Substitutions in a nanobody modelled against an ECF sigma factor

The target is an RNA polymerase sigma-70 factor (ECF subfamily) from Sphaerisporangium.

Target sequence: MTSDESSVRPSVDWTPRDAGRPPDTRLAAMRAGFLALFEDEYHKVARFVMVNGAGREEALDATQAAFAEAWLLIQRRPEQWEAVRDPRAWIRTIALRTYRRPPDRRREPPTVLRSGPDETAWSGQDPGELTAQTLHVLQALRRLPPDVRTAMAFHIDGFRPVDIAVELGVTDQQARDLLKKGRRILTREADVIMARRGTDERRP

Starting nanobody, numbered sequentially: QVQLQESGGGLVQAGGSLRLSCAVSGINVGYYDMYWYRQAPGKQRELVAIIVNYGFTEYADSAKGRFTISRDNTKNTVYLQMDNLKPEDTAVYYCNAKRLFSNYWGQGTQVTVSS

All structures and binding effects described here are computed, not measured in a laboratory.

The first mutant changes isoleucine 51 to lysine and leucine 100 to arginine. Ile51, in CDR2, has no stable target contact, whereas Leu100, in CDR3, lies against the target's Thr93, Leu96, Glu167 and Leu168. The prediction is a large loss of binding. No reliable pose emerges, perhaps because a charged side chain suits this largely nonpolar site poorly.

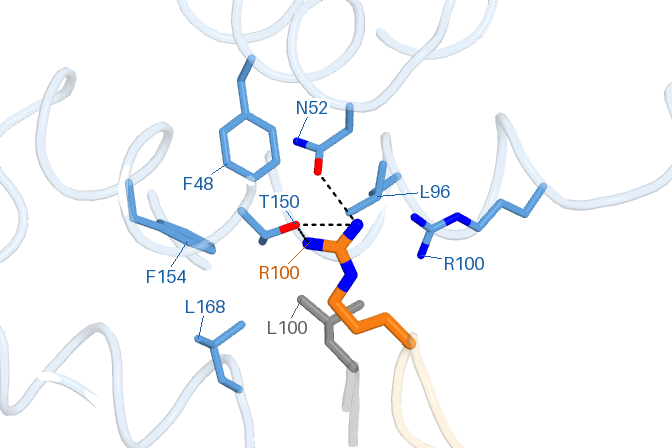
Leucine 100 to arginine beside target Leu96, Arg100 and Leu168, with the old side chain gray, the new orange and target residues blue. Dashes in these pictures mark polar contacts in a single prediction; the text counts only contacts that most of the models share.

Next, arginine 99 to glycine accompanies leucine 100 to isoleucine. Arg99 neighbours Leu100 and forms a salt bridge with target Glu167. Predicted engagement fades, and the binder cannot be placed with confidence. Glycine cannot keep the bridge, and isoleucine branches closer to the backbone than leucine; either might be responsible.

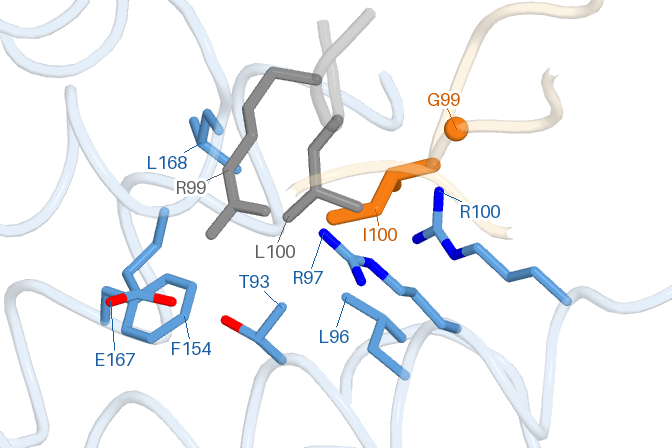
Leucine 100 to isoleucine and arginine 99 to glycine, with target Leu96, Arg97 and Glu167.

Consider isoleucine 51 to threonine with tyrosine 54 to threonine. Of these CDR2 residues, only Tyr54 meets the target, at Val84 and Trp90. Computed affinity is essentially unchanged. Thr51 stays out of contact and Thr54 retains Trp90 alone, suggesting that the tyrosine ring contributes little in this pose.

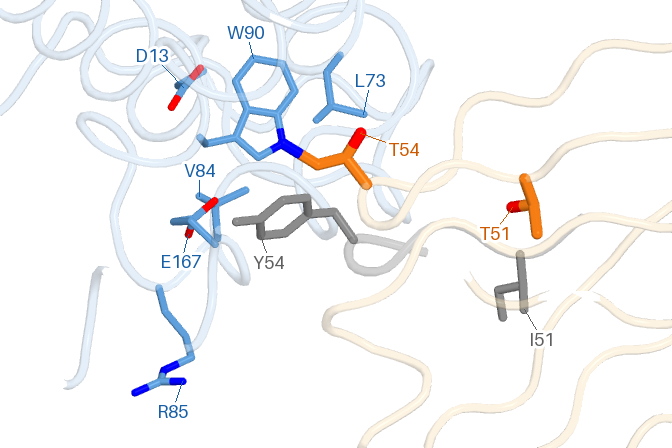
Tyrosine 54 to threonine and isoleucine 51 to threonine, with target Val84 and Trp90.

Another mutant pairs tyrosine 54 to histidine with threonine 57 to glutamate. Tyr54 rests on target Val84 and Trp90, while Thr57 makes no lasting contact. This binder is predicted to bind far more tightly and becomes the parent sequence. The pose shifts: His54 fits against target Ala83, Val84 and Trp90 and hydrogen-bonds to the Gln80 backbone, while Glu57 forms a salt bridge with target Arg77. The binder's Arg99 also escapes the like charge of target Arg97. Better CDR2 seating and charge pairing plausibly share the credit.

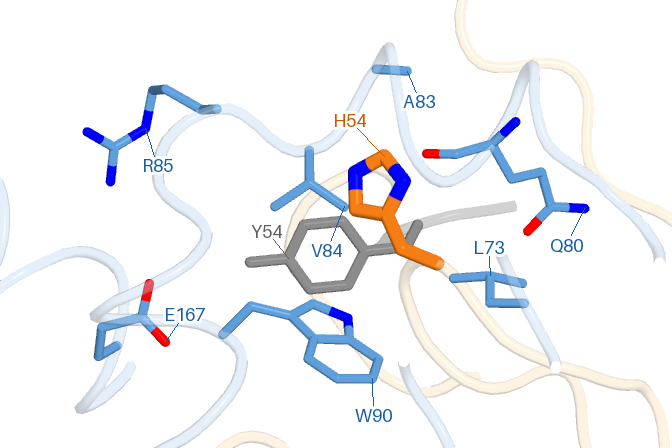
Tyrosine 54 to histidine, with target Gln80, Ala83, Val84 and Trp90.

Glycine 55 to histidine is then combined with leucine 100 to serine. The Gly55 backbone hydrogen-bonds to target Arg77 and Gln80, and Leu100 now also reaches target Phe154. Predicted affinity is much lower than that of the parent sequence, with no dependable pose. Serine would leave the nonpolar site underfilled, and histidine may crowd CDR2.

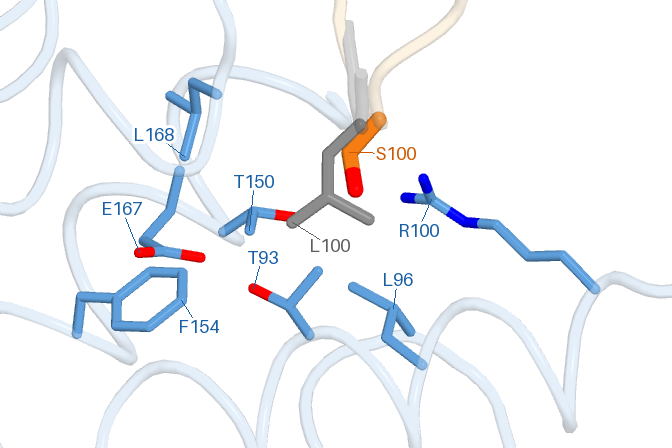
Leucine 100 to serine laid onto the parent's pose, with target Leu96, Phe154 and Leu168.

Tyrosine 31 to histidine, in CDR1, comes with tyrosine 104 to arginine, in CDR3. The tyrosines only graze target Val166 and Gly169, respectively. After these edits, the binder is expected to bind as before. His31 leans on Val166 and Arg104 finds no regular partner, consistent with both positions being peripheral.

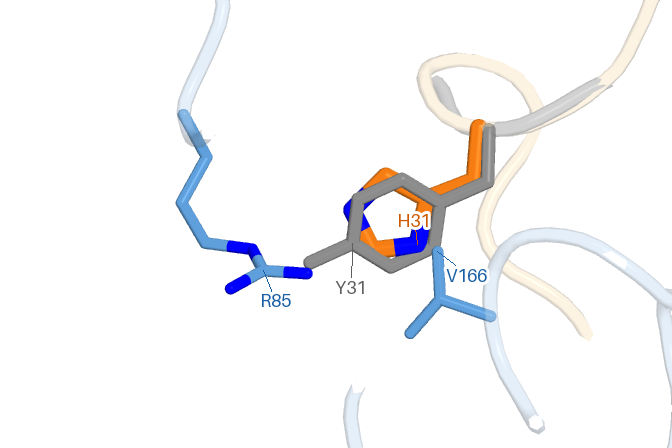
Tyrosine 31 to histidine, with target Arg85 and Val166.

The following mutant carries valine 52 to aspartate and phenylalanine 101 to tyrosine. Val52 contacts target Arg97, and Phe101 covers target Pro146, Asp147, Thr150 and Leu168. The computed result is a large loss. Tyr101 adds hydrogen bonds to target Arg100, Thr150 and the Pro146 backbone, but Asp52 leaves Arg97 and the binder's Asn53 and His54 lose contacts. The new bonds apparently cannot offset a disturbed CDR2.

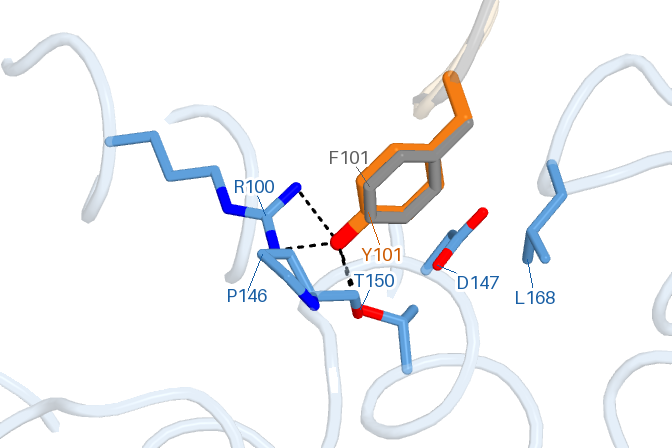
Phenylalanine 101 to tyrosine, with target Arg100, Pro146 and Thr150.

Glycine 55 to serine is tested with phenylalanine 101 to alanine. Gly55 bonds through its backbone to target Arg77 and Gln80, while Phe101 spans target Pro146, Asp147, Thr150 and Leu168. Modelled engagement strengthens, and this mutant becomes the parent sequence. Ser55 hydrogen-bonds to target Glu69, Ala101 keeps the backbone pairing with target Leu168, and the binder's Glu58 gains a salt bridge with target Arg97. The ring at 101 thus seems dispensable, although neither edit is isolated.

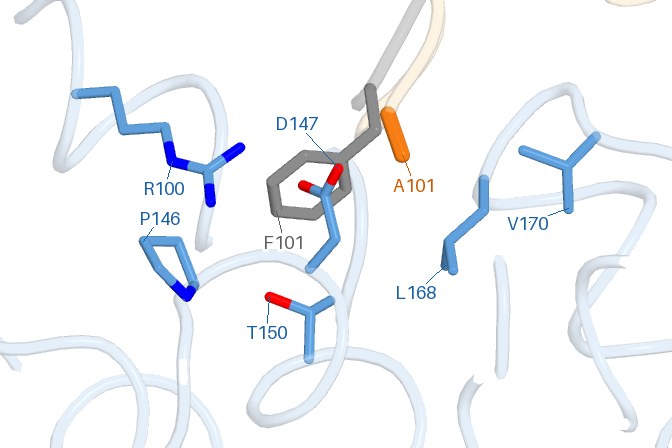
Phenylalanine 101 to alanine, with target Pro146, Asp147, Thr150 and Leu168.

Now take tyrosine 35 to phenylalanine and serine 55 to threonine. Tyr35 brushes target Arg97, and Ser55 bonds to target Glu69 and Arg77. Predicted affinity drops sharply. Phe35 makes no persistent contact, Thr55 trades its hydrogen bonds for contact with target Leu73, and the binder's His54 leaves target Ala83 and Val84. Even one extra methyl group at 55 may displace the loop.

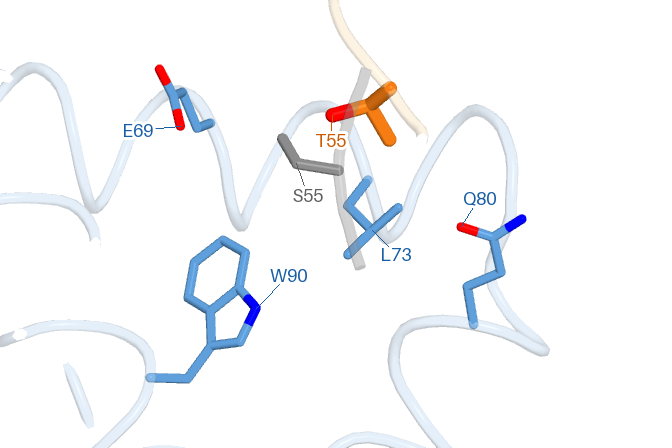
Serine 55 to threonine, with target Glu69, Leu73 and Gln80.

Histidine 54 to glutamate and glutamate 57 to tryptophan alter the residue lying on target Ala83 and Val84 and the one paired with target Arg77. This binder is predicted to bind far more loosely and has no convincing pose. Placing a charge against nonpolar residues while removing a salt bridge probably undermines CDR2.

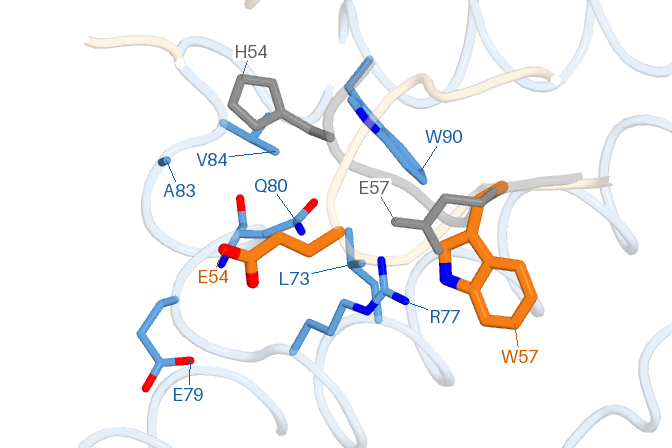
Histidine 54 to glutamate and glutamate 57 to tryptophan laid onto the parent's pose, with target Arg77, Ala83 and Val84.

Serine 55 to leucine is paired with leucine 100 to proline. Ser55 bonds to target Glu69, and Leu100, besides its side-chain contacts, pairs its backbone with that of target Glu167. Computed affinity is far lower, and the placement is uncertain. Leucine offers no hydroxyl at 55, and proline lacks the backbone NH and the reach of the residue it replaces.

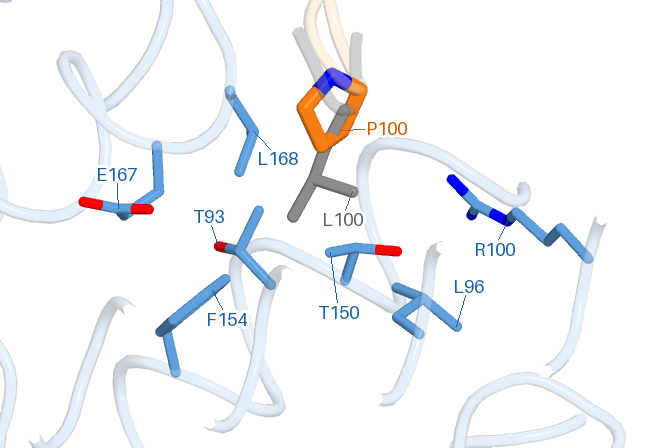
Leucine 100 to proline laid onto the parent's pose, with target Leu96, Glu167 and Leu168.

Asparagine 53 to aspartate comes with serine 55 to isoleucine. Asn53 lightly contacts target Trp90 and Ile94, while Ser55 holds target Glu69 and Arg77. After these edits, the binder is expected to bind much more loosely. Asp53 hydrogen-bonds to Trp90, but Ile55 moves onto target Leu73 and the binder's His54 loses Ala83, Val84 and Trp90. The resemblance to the Thr55 mutant points towards bulk at 55.

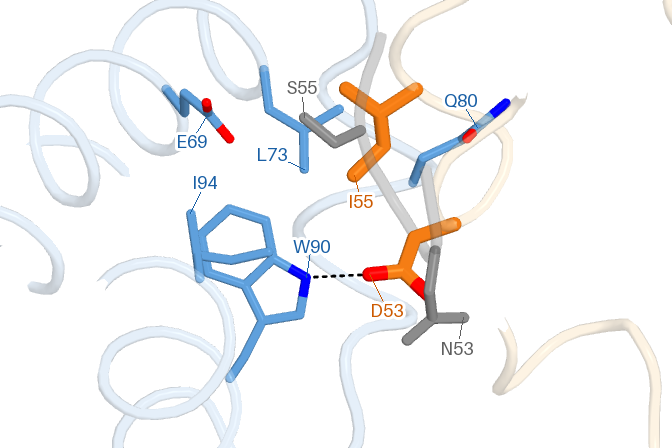
Serine 55 to isoleucine and asparagine 53 to aspartate, with target Glu69, Leu73 and Trp90.

In CDR1, tyrosine 31 to methionine accompanies tyrosine 32 to phenylalanine. Tyr31 has no stable contact in this parent, and Tyr32 rests on target Gly169. The prediction is a gain, and the mutant becomes the parent sequence. Met31 skims target Val166 and Phe32 stays on Gly169, while the binder's Arg99 loses hydrogen bonds to the target backbone. These contacts do not explain the improvement.

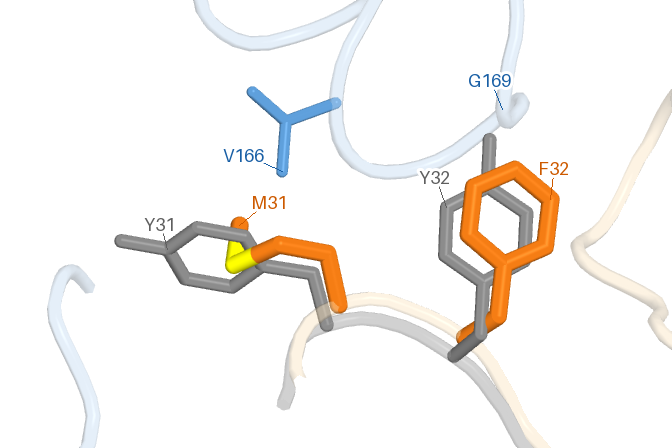
Tyrosine 32 to phenylalanine and tyrosine 31 to methionine, with target Val166 and Gly169.

Histidine 54 to methionine and serine 55 to phenylalanine replace the residues that meet target Ala83, Val84, Trp90 and Glu69. Modelled engagement fades greatly. Met54 keeps only Trp90, Phe55 lies on target Leu73 and Trp90, and the Glu69 hydrogen bond disappears. Added nonpolar bulk again seems to unseat CDR2.

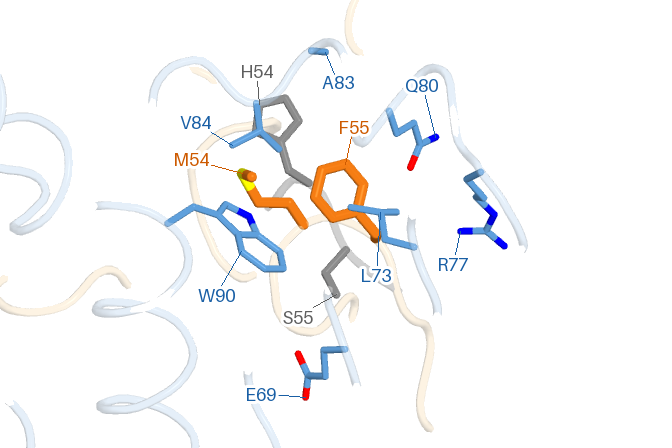
Serine 55 to phenylalanine and histidine 54 to methionine, with target Glu69, Leu73, Val84 and Trp90.

Consider histidine 54 to tyrosine with alanine 101 to leucine. His54 contacts target Ala83, Val84 and Trp90, and Ala101 meets target Asp147 and Leu168. Predicted affinity is lowered. Both replacements keep those contacts, but the binder's Glu58 loses a salt bridge with target Arg101, and its Lys98 approaches that same positive charge. The cost may therefore be indirect and electrostatic.

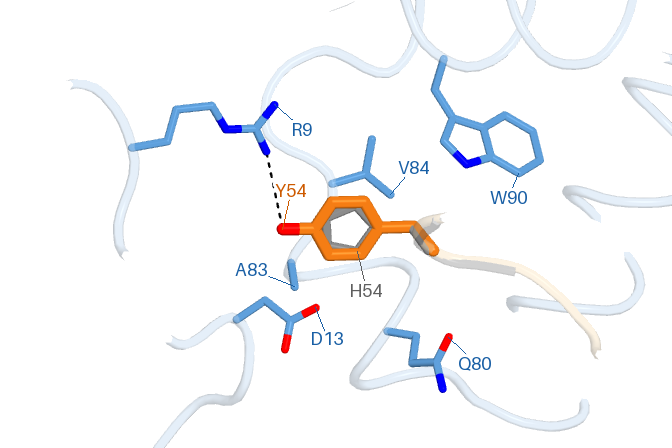
Histidine 54 to tyrosine, with target Ala83, Val84 and Trp90.

Leucine 100 to glutamate is combined with tyrosine 104 to asparagine. Leu100 sits among target Leu96, Phe154 and Leu168, whereas Tyr104 only grazes target Gly169. This binder is predicted to bind far more loosely, without a trustworthy pose. Since an earlier replacement of Tyr104 was tolerated, the likelier cause is a carboxylate in a nonpolar site beside target Glu167.

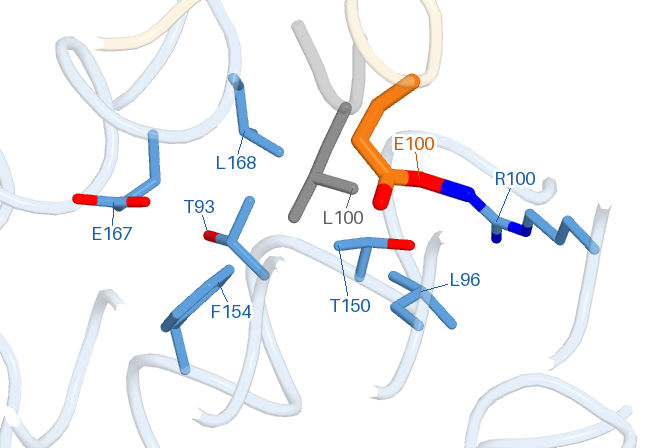
Leucine 100 to glutamate, with target Leu96, Phe154, Glu167 and Leu168.

The best design overall carries Met31, Phe32, His54, Ser55, Glu57 and Ala101. It has a confidently modelled interface and is predicted to bind far better than the starting nanobody.

Final sequence: QVQLQESGGGLVQAGGSLRLSCAVSGINVGMFDMYWYRQAPGKQRELVAIIVNHSFEEYADSAKGRFTISRDNTKNTVYLQMDNLKPEDTAVYYCNAKRLASNYWGQGTQVTVSS

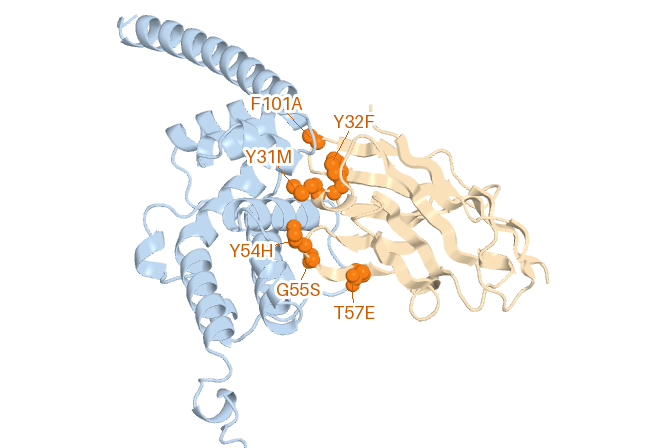
The final complex, with the target pale blue, the binder pale orange and side chains that differ from the start as orange spheres.

The predictions favor a binder anchored by CDR3 and CDR2, although paired edits make each assignment an inference. In CDR3, they favor leucine at 100, nested among target Leu96, Phe154 and Leu168; every mutant replacing it loses a reliable pose. Arg99 supplies a positive partner for target Glu167, and alanine suffices at 101, where the backbone pairs with target Leu168.

In CDR2, they favor histidine at 54 against target Ala83 and Val84, and a small residue at 55, preferably serine bonding to target Glu69. The binder's Phe56 provides an aromatic surface against target Leu72 and Leu73, while its acidic Asp33, Glu57 and Glu58 complement the target's Arg77, Arg97 and Arg101. Binder position 31 appears permissive. The changes to avoid are charge, shortening or altered shape at 100, anything larger than serine at 55, and edits that pull His54 off the target or break the salt bridges.